Client: What is the target, and where does the binder sit?

Consultant: It is a DivIVA domain-containing protein from Actinomycetes, possibly just one domain. The site is mostly helical, and an 84-residue minibinder lies against it with helices 1 and 2. All structures and binding effects here are computed predictions, not measurements.

Client: I have these sequences.

Target: MRTAGSGTGCPERPGIVATFAKTGVWRRGYDIDAVDAFFDKAKKLYQEEELSVELEVEKIRTVAFKLVRNGYDTSEVDHALDRLEQACWQRQRAQVVSGVGSQEWLTRAYESASSLYPRLNRPRGERFRAPNKGQGYKRPEVDDLLDRLALYFDGKGDMSAGEVTNSSFTMTRKSNGYDVAVVDVYLDRASSVLQAVE

Starting binder: MGDRARYYAFLMHMLRLMLAYARRIEDEAERRSAAEFVREKAEEMLRRLEEILRRGEAGDDRPDIERLREAVRRFLEEVAEELR

Modelled complex:
């Protein structure tokens, strides 16, 4: 057992230090061992001189934890994941800029943003294809998020990459839904565009 | 507003976000490079808007295209301040 150090020096990255409230036995939270293992690994990888491919923004966005009684508070863990994602994105951007220059990085972001426009301009209910099989995302919920994104790019309202990343949608029958993979790819691009200028 | 005008307004707001990003860059050379990119894209947009107006291709969108052209001109003055 190691004694917890209470250093007064500059913290490495607050979002990497994992200490979260527990939900109590009557509420579900994220599995403690899984969360601790993820953040312990993330802390080690983040401290390396070059950001490891194993700690990519995509992997942070897709990590999943089981829900258990008396687990970690999901809101606190999700917030820490957002901070970790932002930190990794900033470091990844710095690595790209040093390798290819800021104008190439901005060109990539501008072209990615340009590519978002066509689906935002489509009528509600018509923005993505239906799933080939199985369930899809409920169309009005996806459309509401895209409407907010459109308003944000019209200079109205607020939106962050975290809000896009943390979006979840009700599943529905394929005749009433959007294809999950196509929506997820689009929203990942949208989140990346927002992060590039945050 | 018509579809083309909405597209340019969308890209204009992205350029405003990129200028705000550029202002937060600590390294002066990188900040200037980012602001120069924004200037170049805004100048390209201005030329395209002026071409649409000159060729009479604005149609019902003419008031919106004219407002966008003026907005881009004012934005270019703002970017020039960053590049001083």
């Amino acid at each position: 057992m190691r004694t917890a150090g209470s250093g007064t020096g500059c913290p490495e990255r607050p979002g990497i230090v994992a200490t979260f409230a527990k939900t109590g036995v009557w509420r579900r939270g994220y599995d403690i061992d899984a969360v601790d293992a993820f953040f312990d690994k993330a802390k080690k990888l983040y401290q390396e001189e070059e950001l490891s491919v194993e700690l990519e923004v995509e992997k942070i966005r897709t990590v999943a934890f089981k829900l258990v009684r008396n687990g970690y508070d999901t809101s606190e863990v999700d917030h820490a994941l957002d901070r970790l994602e932002q930190a990794c994105w900033q470091r990844q951007r710095a690595q790209v800029v040093s390798g290819v220059g800021s104008q190439e990085w901005l060109t990539r972001a501008y072209e990615s943003a340009s590519s978002l426009y066509p689906r935002l301009n489509r009528p509600r209910g018509e923005r993505f294809r239906a799933p080939n099989k199985g369930q899809g995302y409920k169309r009005p919920e996806v459309d509401d998020l895209l409407d907010r994104l459109a308003l944000y790019f019209d200079g109205k309202g607020d939106m962050s990459a975290g809000e896009v990343t943390n979006s979840s949608f009700t599943m529905t029958r394929k005749s009433n839904g959007y294809d999950v993979a196509v929506v997820d790819v689009y929203l990942d691009r949208a989140s990346s565009v927002l992060q590039a200028v945050e | 507003m018509g579809d083309r005008a909405r597209y340019y307004a969308f890209l204009m707001h992205m350029l405003r976000l990129m200028l705000a990003y550029a202002r937060r860059i600590e390294d002066e050379a990188e900040r200037r490079s980012a602001a120069e990119f924004v200037r170049e894209k805004a100048e390209e947009m201005l030329r395209r808007l002026e071409e649409i107006l000159r060729r009479g291709e604005a149609g019902d969108d003419r008031p919106d295209i004219e407002r966008l052209r003026e907005a881009v001109r004012r934005f270019l003055e703002e970017v020039a301040e960053e590049l001083r």

Does mutating the binder with F10V+M18V+E30Y strengthen or weaken the complex?

Consultant: It is predicted to weaken it greatly. On helix 1, position 10 loses target A113 and F153, and position 18 loses target A109 and Y110. Y30 on helix 2 gains packing against target V97, but that apparently cannot offset two smaller side chains.

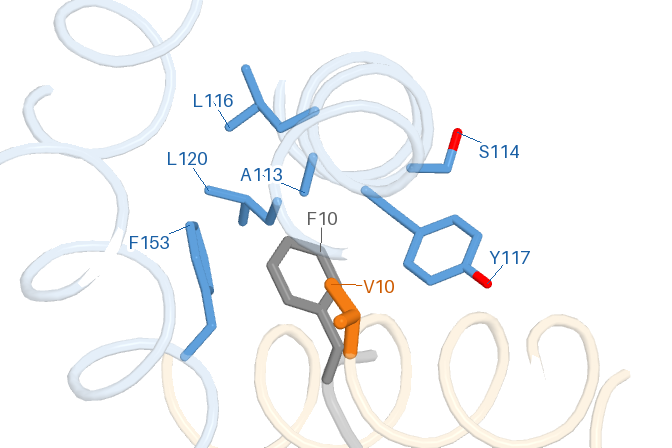
F10V near target A113, Y117 and F153, with the old side chain gray, the new one orange and target residues blue. Throughout, dashed lines are the polar contacts of just the one model drawn; a bond that most other predictions lack is treated as absent in the text.

Client: Which binds more strongly, L11W+M18L+A34W or the starting design?

Consultant: The starting design, by a wide predicted margin. Binder L11 and M18 normally share target Y110, while A34 grazes target L106. Two tryptophans may crowd this face, but the variant has no reliable placement to confirm that.

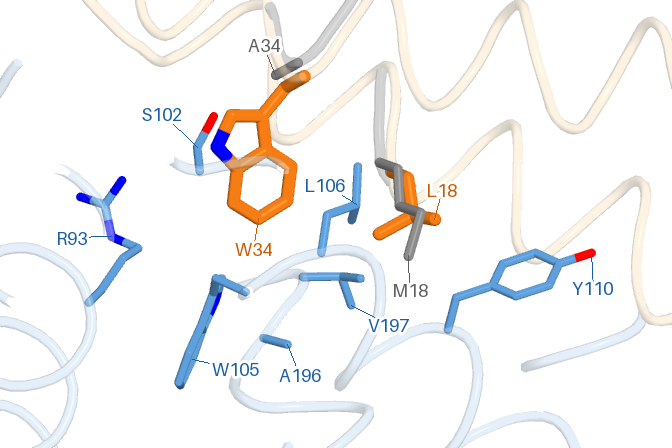
M18L and A34W near target S102, L106 and Y110.

Client: Does L11I+L17G+F37Y improve the fit?

Consultant: No, predicted binding worsens sharply. Glycine gives up the packing of binder L17 against target Y152 and V197, and I11 only brushes target Y110 and S114. Y37 hydrogen-bonds to target T107 but loses Y110. Thinner nonpolar contact is a plausible cause.

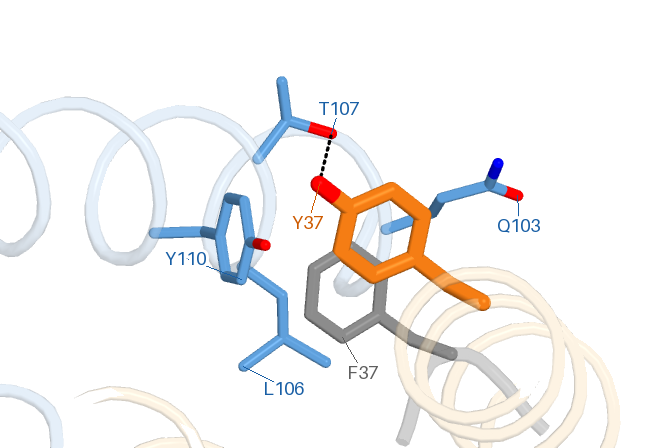
F37Y near target Q103, L106, T107 and Y110.

Client: True or false: A9I+Y21I+F37Q makes a weaker binder.

Consultant: True, much weaker in the prediction. Binder A9 hardly reaches the target, but Y21 and F37 both cover target L106. Removing both rings may matter, though the new arrangement is too uncertain to interpret.

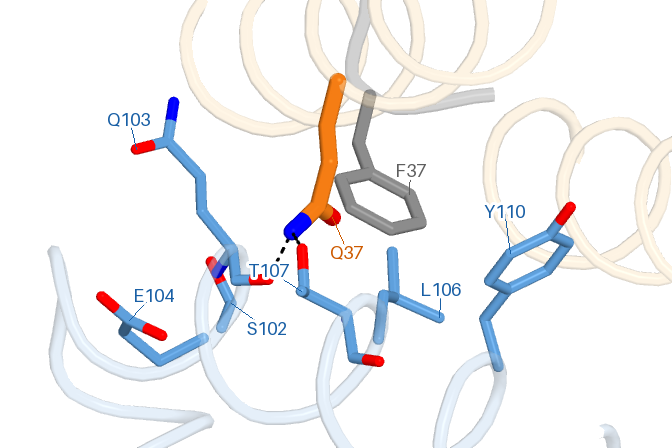
F37Q near target L106, T107 and Y110.

Client: True or false: Y7L+Y21E+E30D favors binding over the starting design.

Consultant: False; it is expected to disfavor binding heavily. Binder Y7 loses the ring that rests on target Y117, and Y21, beside target L106 and V197, becomes an acid. No dependable pose emerges, so the cause stays open.

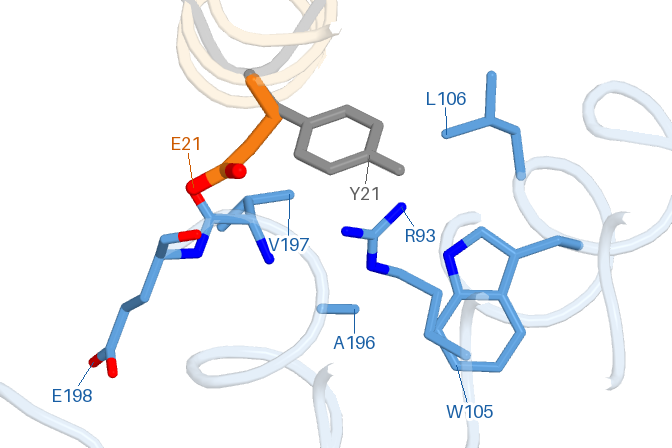
Y21E, overlaid on the earlier pose, near target R93, L106, V197 and E198.

Client: What does H13L+M18S+E40F do to the complex?

Consultant: The prediction is a weaker complex, with a different pose. L13 packs against target A113 and F153, but cannot make histidine's hydrogen bond to the target Y152 backbone. S18 trades target L106, A109 and Y110 for W105, and F40 finds no lasting partner.

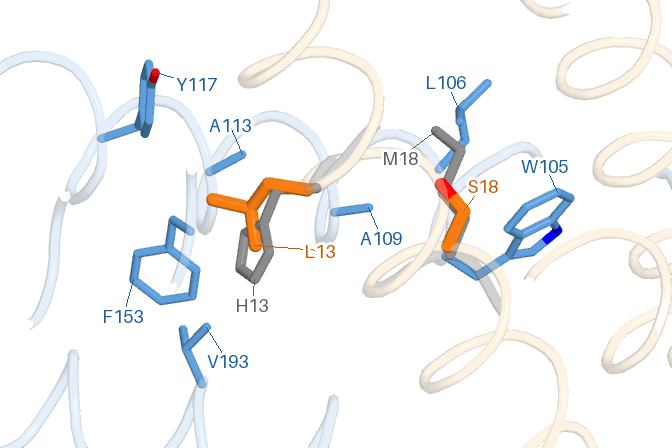
H13L and M18S near target W105, A113 and F153, with the old binder overlaid on the new pose.

Client: How does F10A+M14F+M45N rank against the starting design?

Consultant: It is predicted to bind more strongly and becomes the best design so far, carrying all three mutations forward. F14 keeps methionine's contacts with target A113, F153 and V193 and adds A109, Y110 and V197. A10 still touches target Y117 and F153, perhaps leaving room for that ring. On helix 2, N45 hydrogen-bonds to target Y110. Their individual contributions cannot be separated.

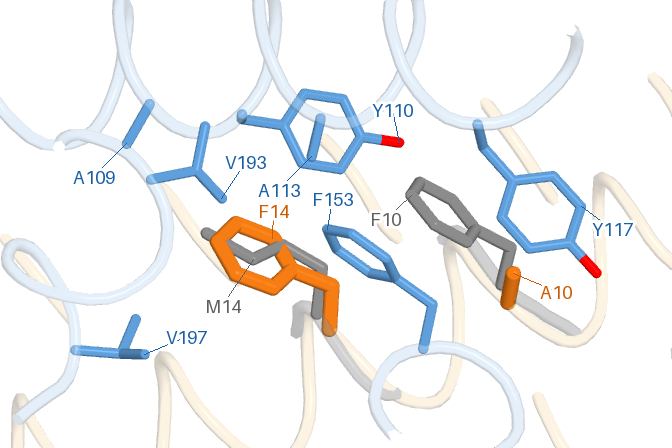
M14F and F10A near target Y110, A113, Y117, F153 and V197.

Client: Does adding R6H+H13S+F37T improve complementarity?

Consultant: No, modelled binding falls steeply. Binder R6 loses its salt bridge with target D154 and hydrogen bond to N121. S13 swaps packing for a bond to the target F153 backbone, and T37 loses target T107 and Y110. The shorter side chains seem to lack reach.

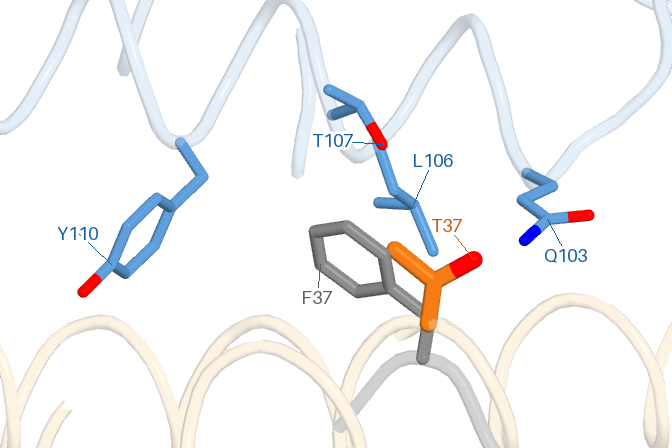
F37T near target Q103, L106, T107 and Y110.

Client: True or false: A10G+L17A+A34S weakens binding.

Consultant: True, and the predicted loss is large. G10 scarcely meets target Y117 and F153, and A17 loses target Y152, although S34 gains a hydrogen bond to target S102. Glycine may also destabilize helix 1.

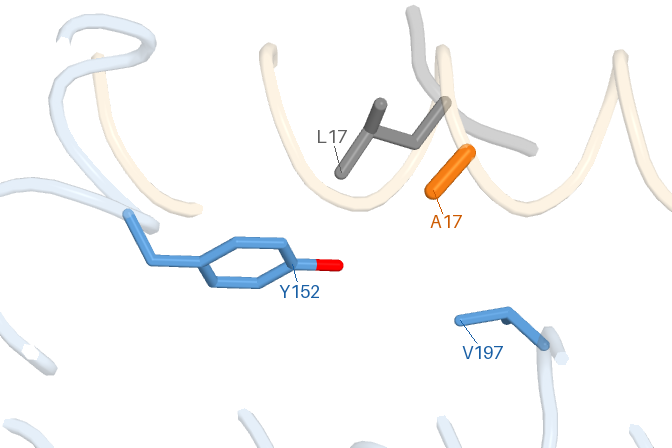
L17A near target Y152 and V197.

Client: True or false: D3T+Y7W+K41W favors binding.

Consultant: False; the expected effect is strongly unfavorable. W7 keeps target Y117 but loses tyrosine's contacts with S114 and P118. W41 meets target Y110 just as lysine does, and position 3 stays marginal. The added bulk brings no new partners.

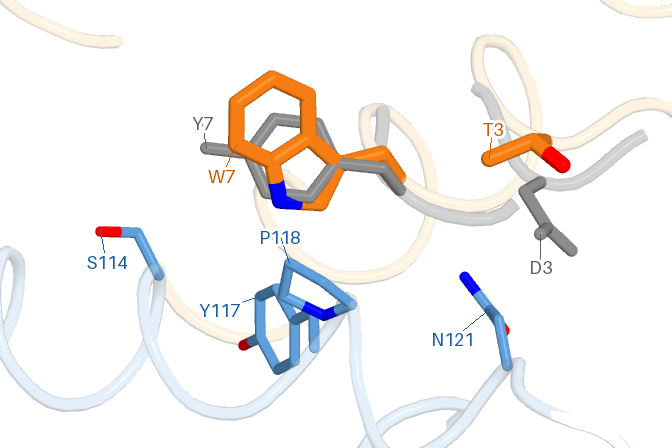
Y7W and D3T near target S114, Y117, P118 and N121.

Client: Does Y7F+Y21R+S33R strengthen or weaken the complex?

Consultant: It strengthens the modelled complex, so these mutations join the best design so far. R21 gives up target L106, keeps V197, packs against R93 and hydrogen-bonds to the E198 backbone. That bond may help offset the nearby positive charge of target R93. F7 keeps target S114 and P118 but not Y117, while R33 only skims the surface. No mutation can take sole credit.

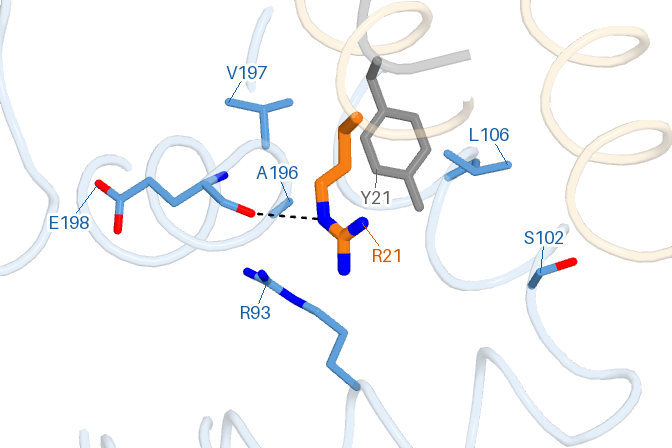
Y21R near target R93, L106, V197 and E198.

Client: Which ranks higher, R21A+K41Y+L49A or the best design so far?

Consultant: The best design so far is predicted to bind far more strongly. A21 loses arginine's packing and its bond to the target E198 backbone, so removing the like charge is evidently not enough. Y41 keeps target Y110, but binder F37 loses it. Position 49 has no stable target contact either way.

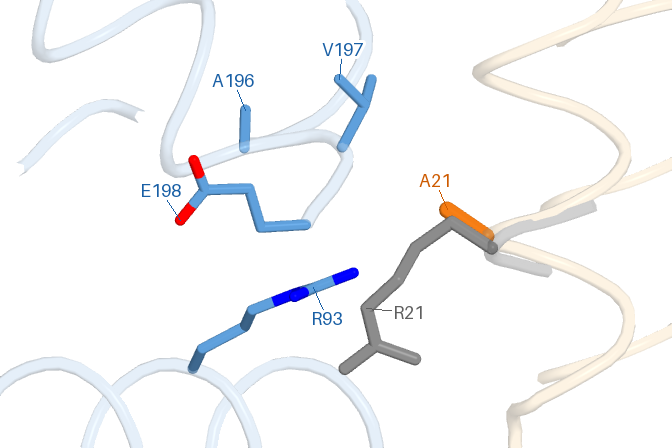
R21A near target R93, V197 and E198.

Client: Does L11R+F14L+R33M give a better fit?

Consultant: No, predicted binding worsens. L14 retains only target Y110 from the phenylalanine's broad nonpolar patch. R11 hydrogen-bonds to target S114 and the M33 backbone to target Q103, but these apparently do not replace the lost packing.

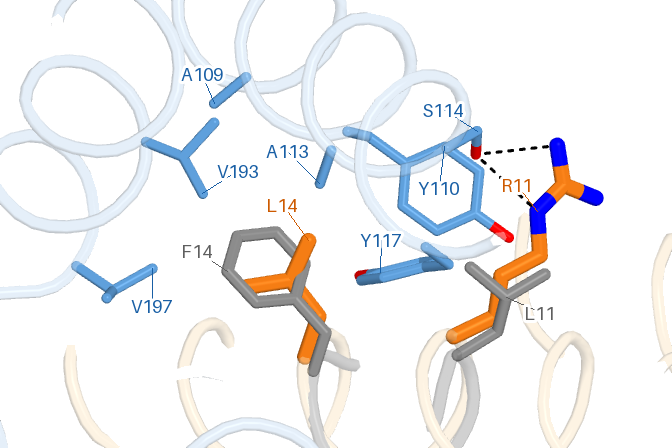
F14L and L11R near target Y110, A113, S114 and V193.

Client: True or false: M18K+R21L+K41R makes a weaker binder.

Consultant: True, far weaker by prediction. K18 brings charge to where methionine lies against target L106 and Y110, and a leucine side chain at 21 cannot bond to the target E198 backbone. Either might matter, but the pose is unresolved.

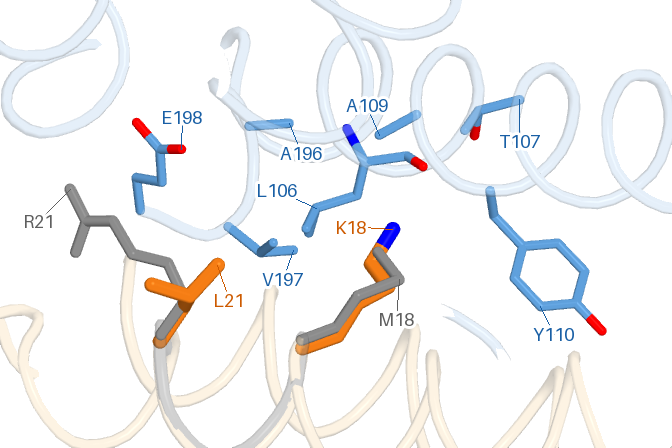
M18K and R21L, overlaid on the earlier pose, near target L106, Y110 and E198.

Client: True or false: R6F+L15R+R24H favors binding.

Consultant: False; computed binding suffers badly. The mutations remove arginines that engage target N121, D154 and the E198 backbone, and put charge where binder L15 meets target Y110. Without a trustworthy placement, those are only possible causes.

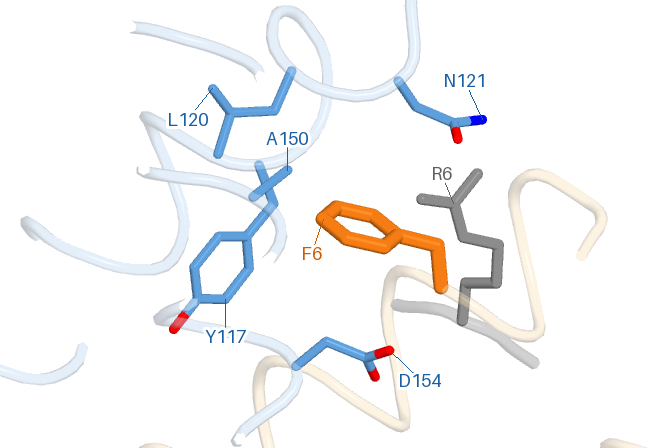
R6F near target Y117, N121 and D154.

Client: Is the complex stronger or weaker with F7Y+F14W+L15W?

Consultant: Much weaker, the prediction says. W14 and W15 keep their predecessors' partners, while Y7 shifts from target S114 and P118 to E58, R61 and Y117. Binder N45 loses its bond to target Y110, and A10 loses target F153. The larger rings may be displacing their neighbours.

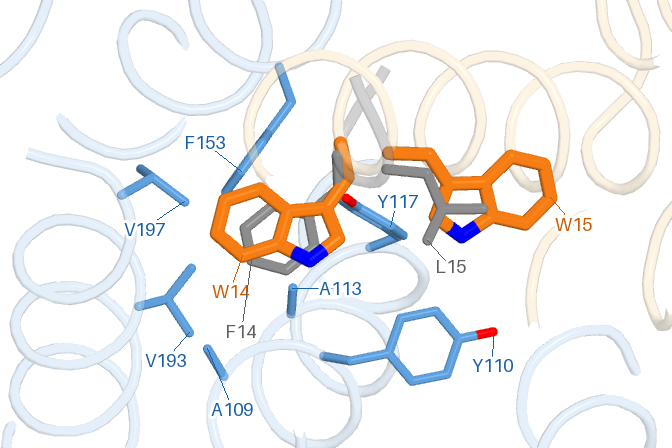
F14W and L15W near target Y110, A113 and F153, with the old binder overlaid on the new pose.

Client: How does F7V+L17I+R21Y rank against the best design so far?

Consultant: Far below it in predicted binding. V7 exchanges target S114 and P118 for Y117, and I17 keeps leucine's partners. Y21 regains target L106 but loses R93 and the E198 backbone bond. Tyrosine also occupies that position in the start, and these contacts do not fully explain so large a drop.

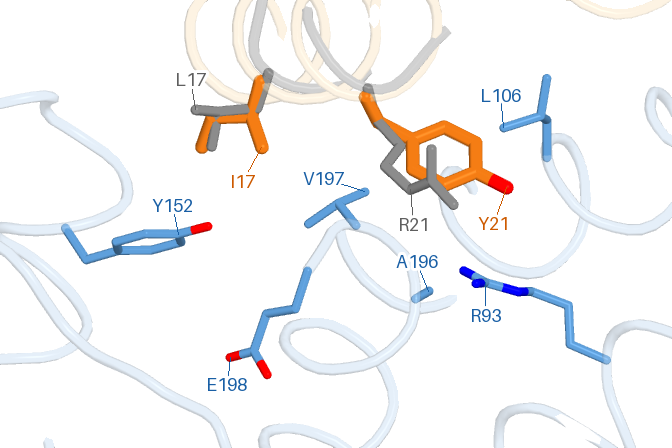
R21Y and L17I near target L106, Y152, V197 and E198.

Client: Does F7A+L11F+F37R improve complementarity?

Consultant: No, expected binding is much worse. It removes the ring facing target P118, enlarges binder L11 beside target Y110, and puts charge where F37 covers target L106. The variant has no convincing pose, so the cause is uncertain.

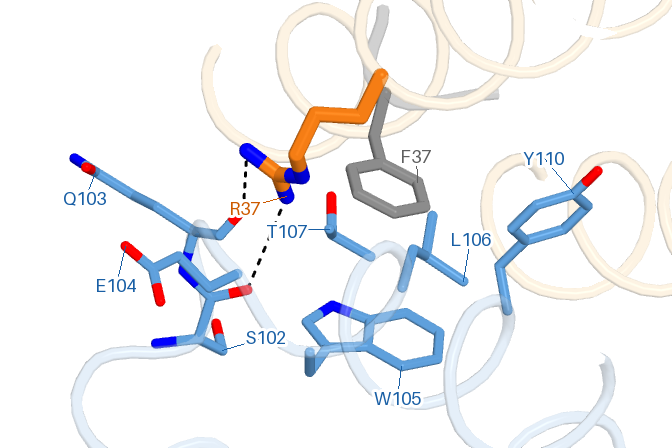
F37R near target L106, T107 and Y110.

Client: Which design is best overall?

Consultant: The one carrying Y7F+F10A+M14F+Y21R+S33R+M45N. It is predicted to bind far better than the start, with a confidently modelled interface.

Its sequence: MGDRARFYAALMHFLRLMLARARRIEDEAERRRAAEFVREKAEENLRRLEEILRRGEAGDDRPDIERLREAVRRFLEEVAEELR

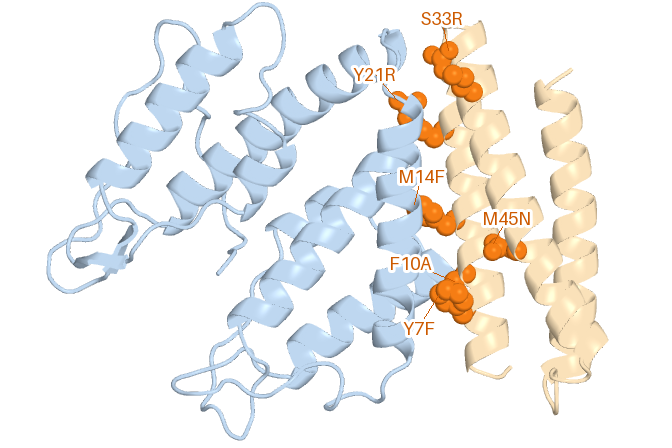
The whole final complex, with the target pale blue, the binder pale orange and side chains differing from the start as orange spheres.

Client: What does this target want from a binder?

Consultant: The predictions favor a nonpolar centre with polar edges. Binder F14 spans target A109, Y110, A113, F153, V193 and V197, with a small A10 beside it. Binder L11, L15, M18 and F37 surround target Y110, where K41 packs and N45 hydrogen-bonds. Binder L17 covers target Y152 and V197, H13 meets target F153, and F7 rests on target P118. At the edges, long arginines reach their partners: binder R6 to target N121 and D154, and R21 and R24 to the target E198 backbone.

The predictions disfavor designs that shrink 17, 18 or 37, put charge at 11, 15, 18 or 37, or introduce tryptophans along the interface. Since every mutation comes with others, these preferences describe combinations rather than isolated effects.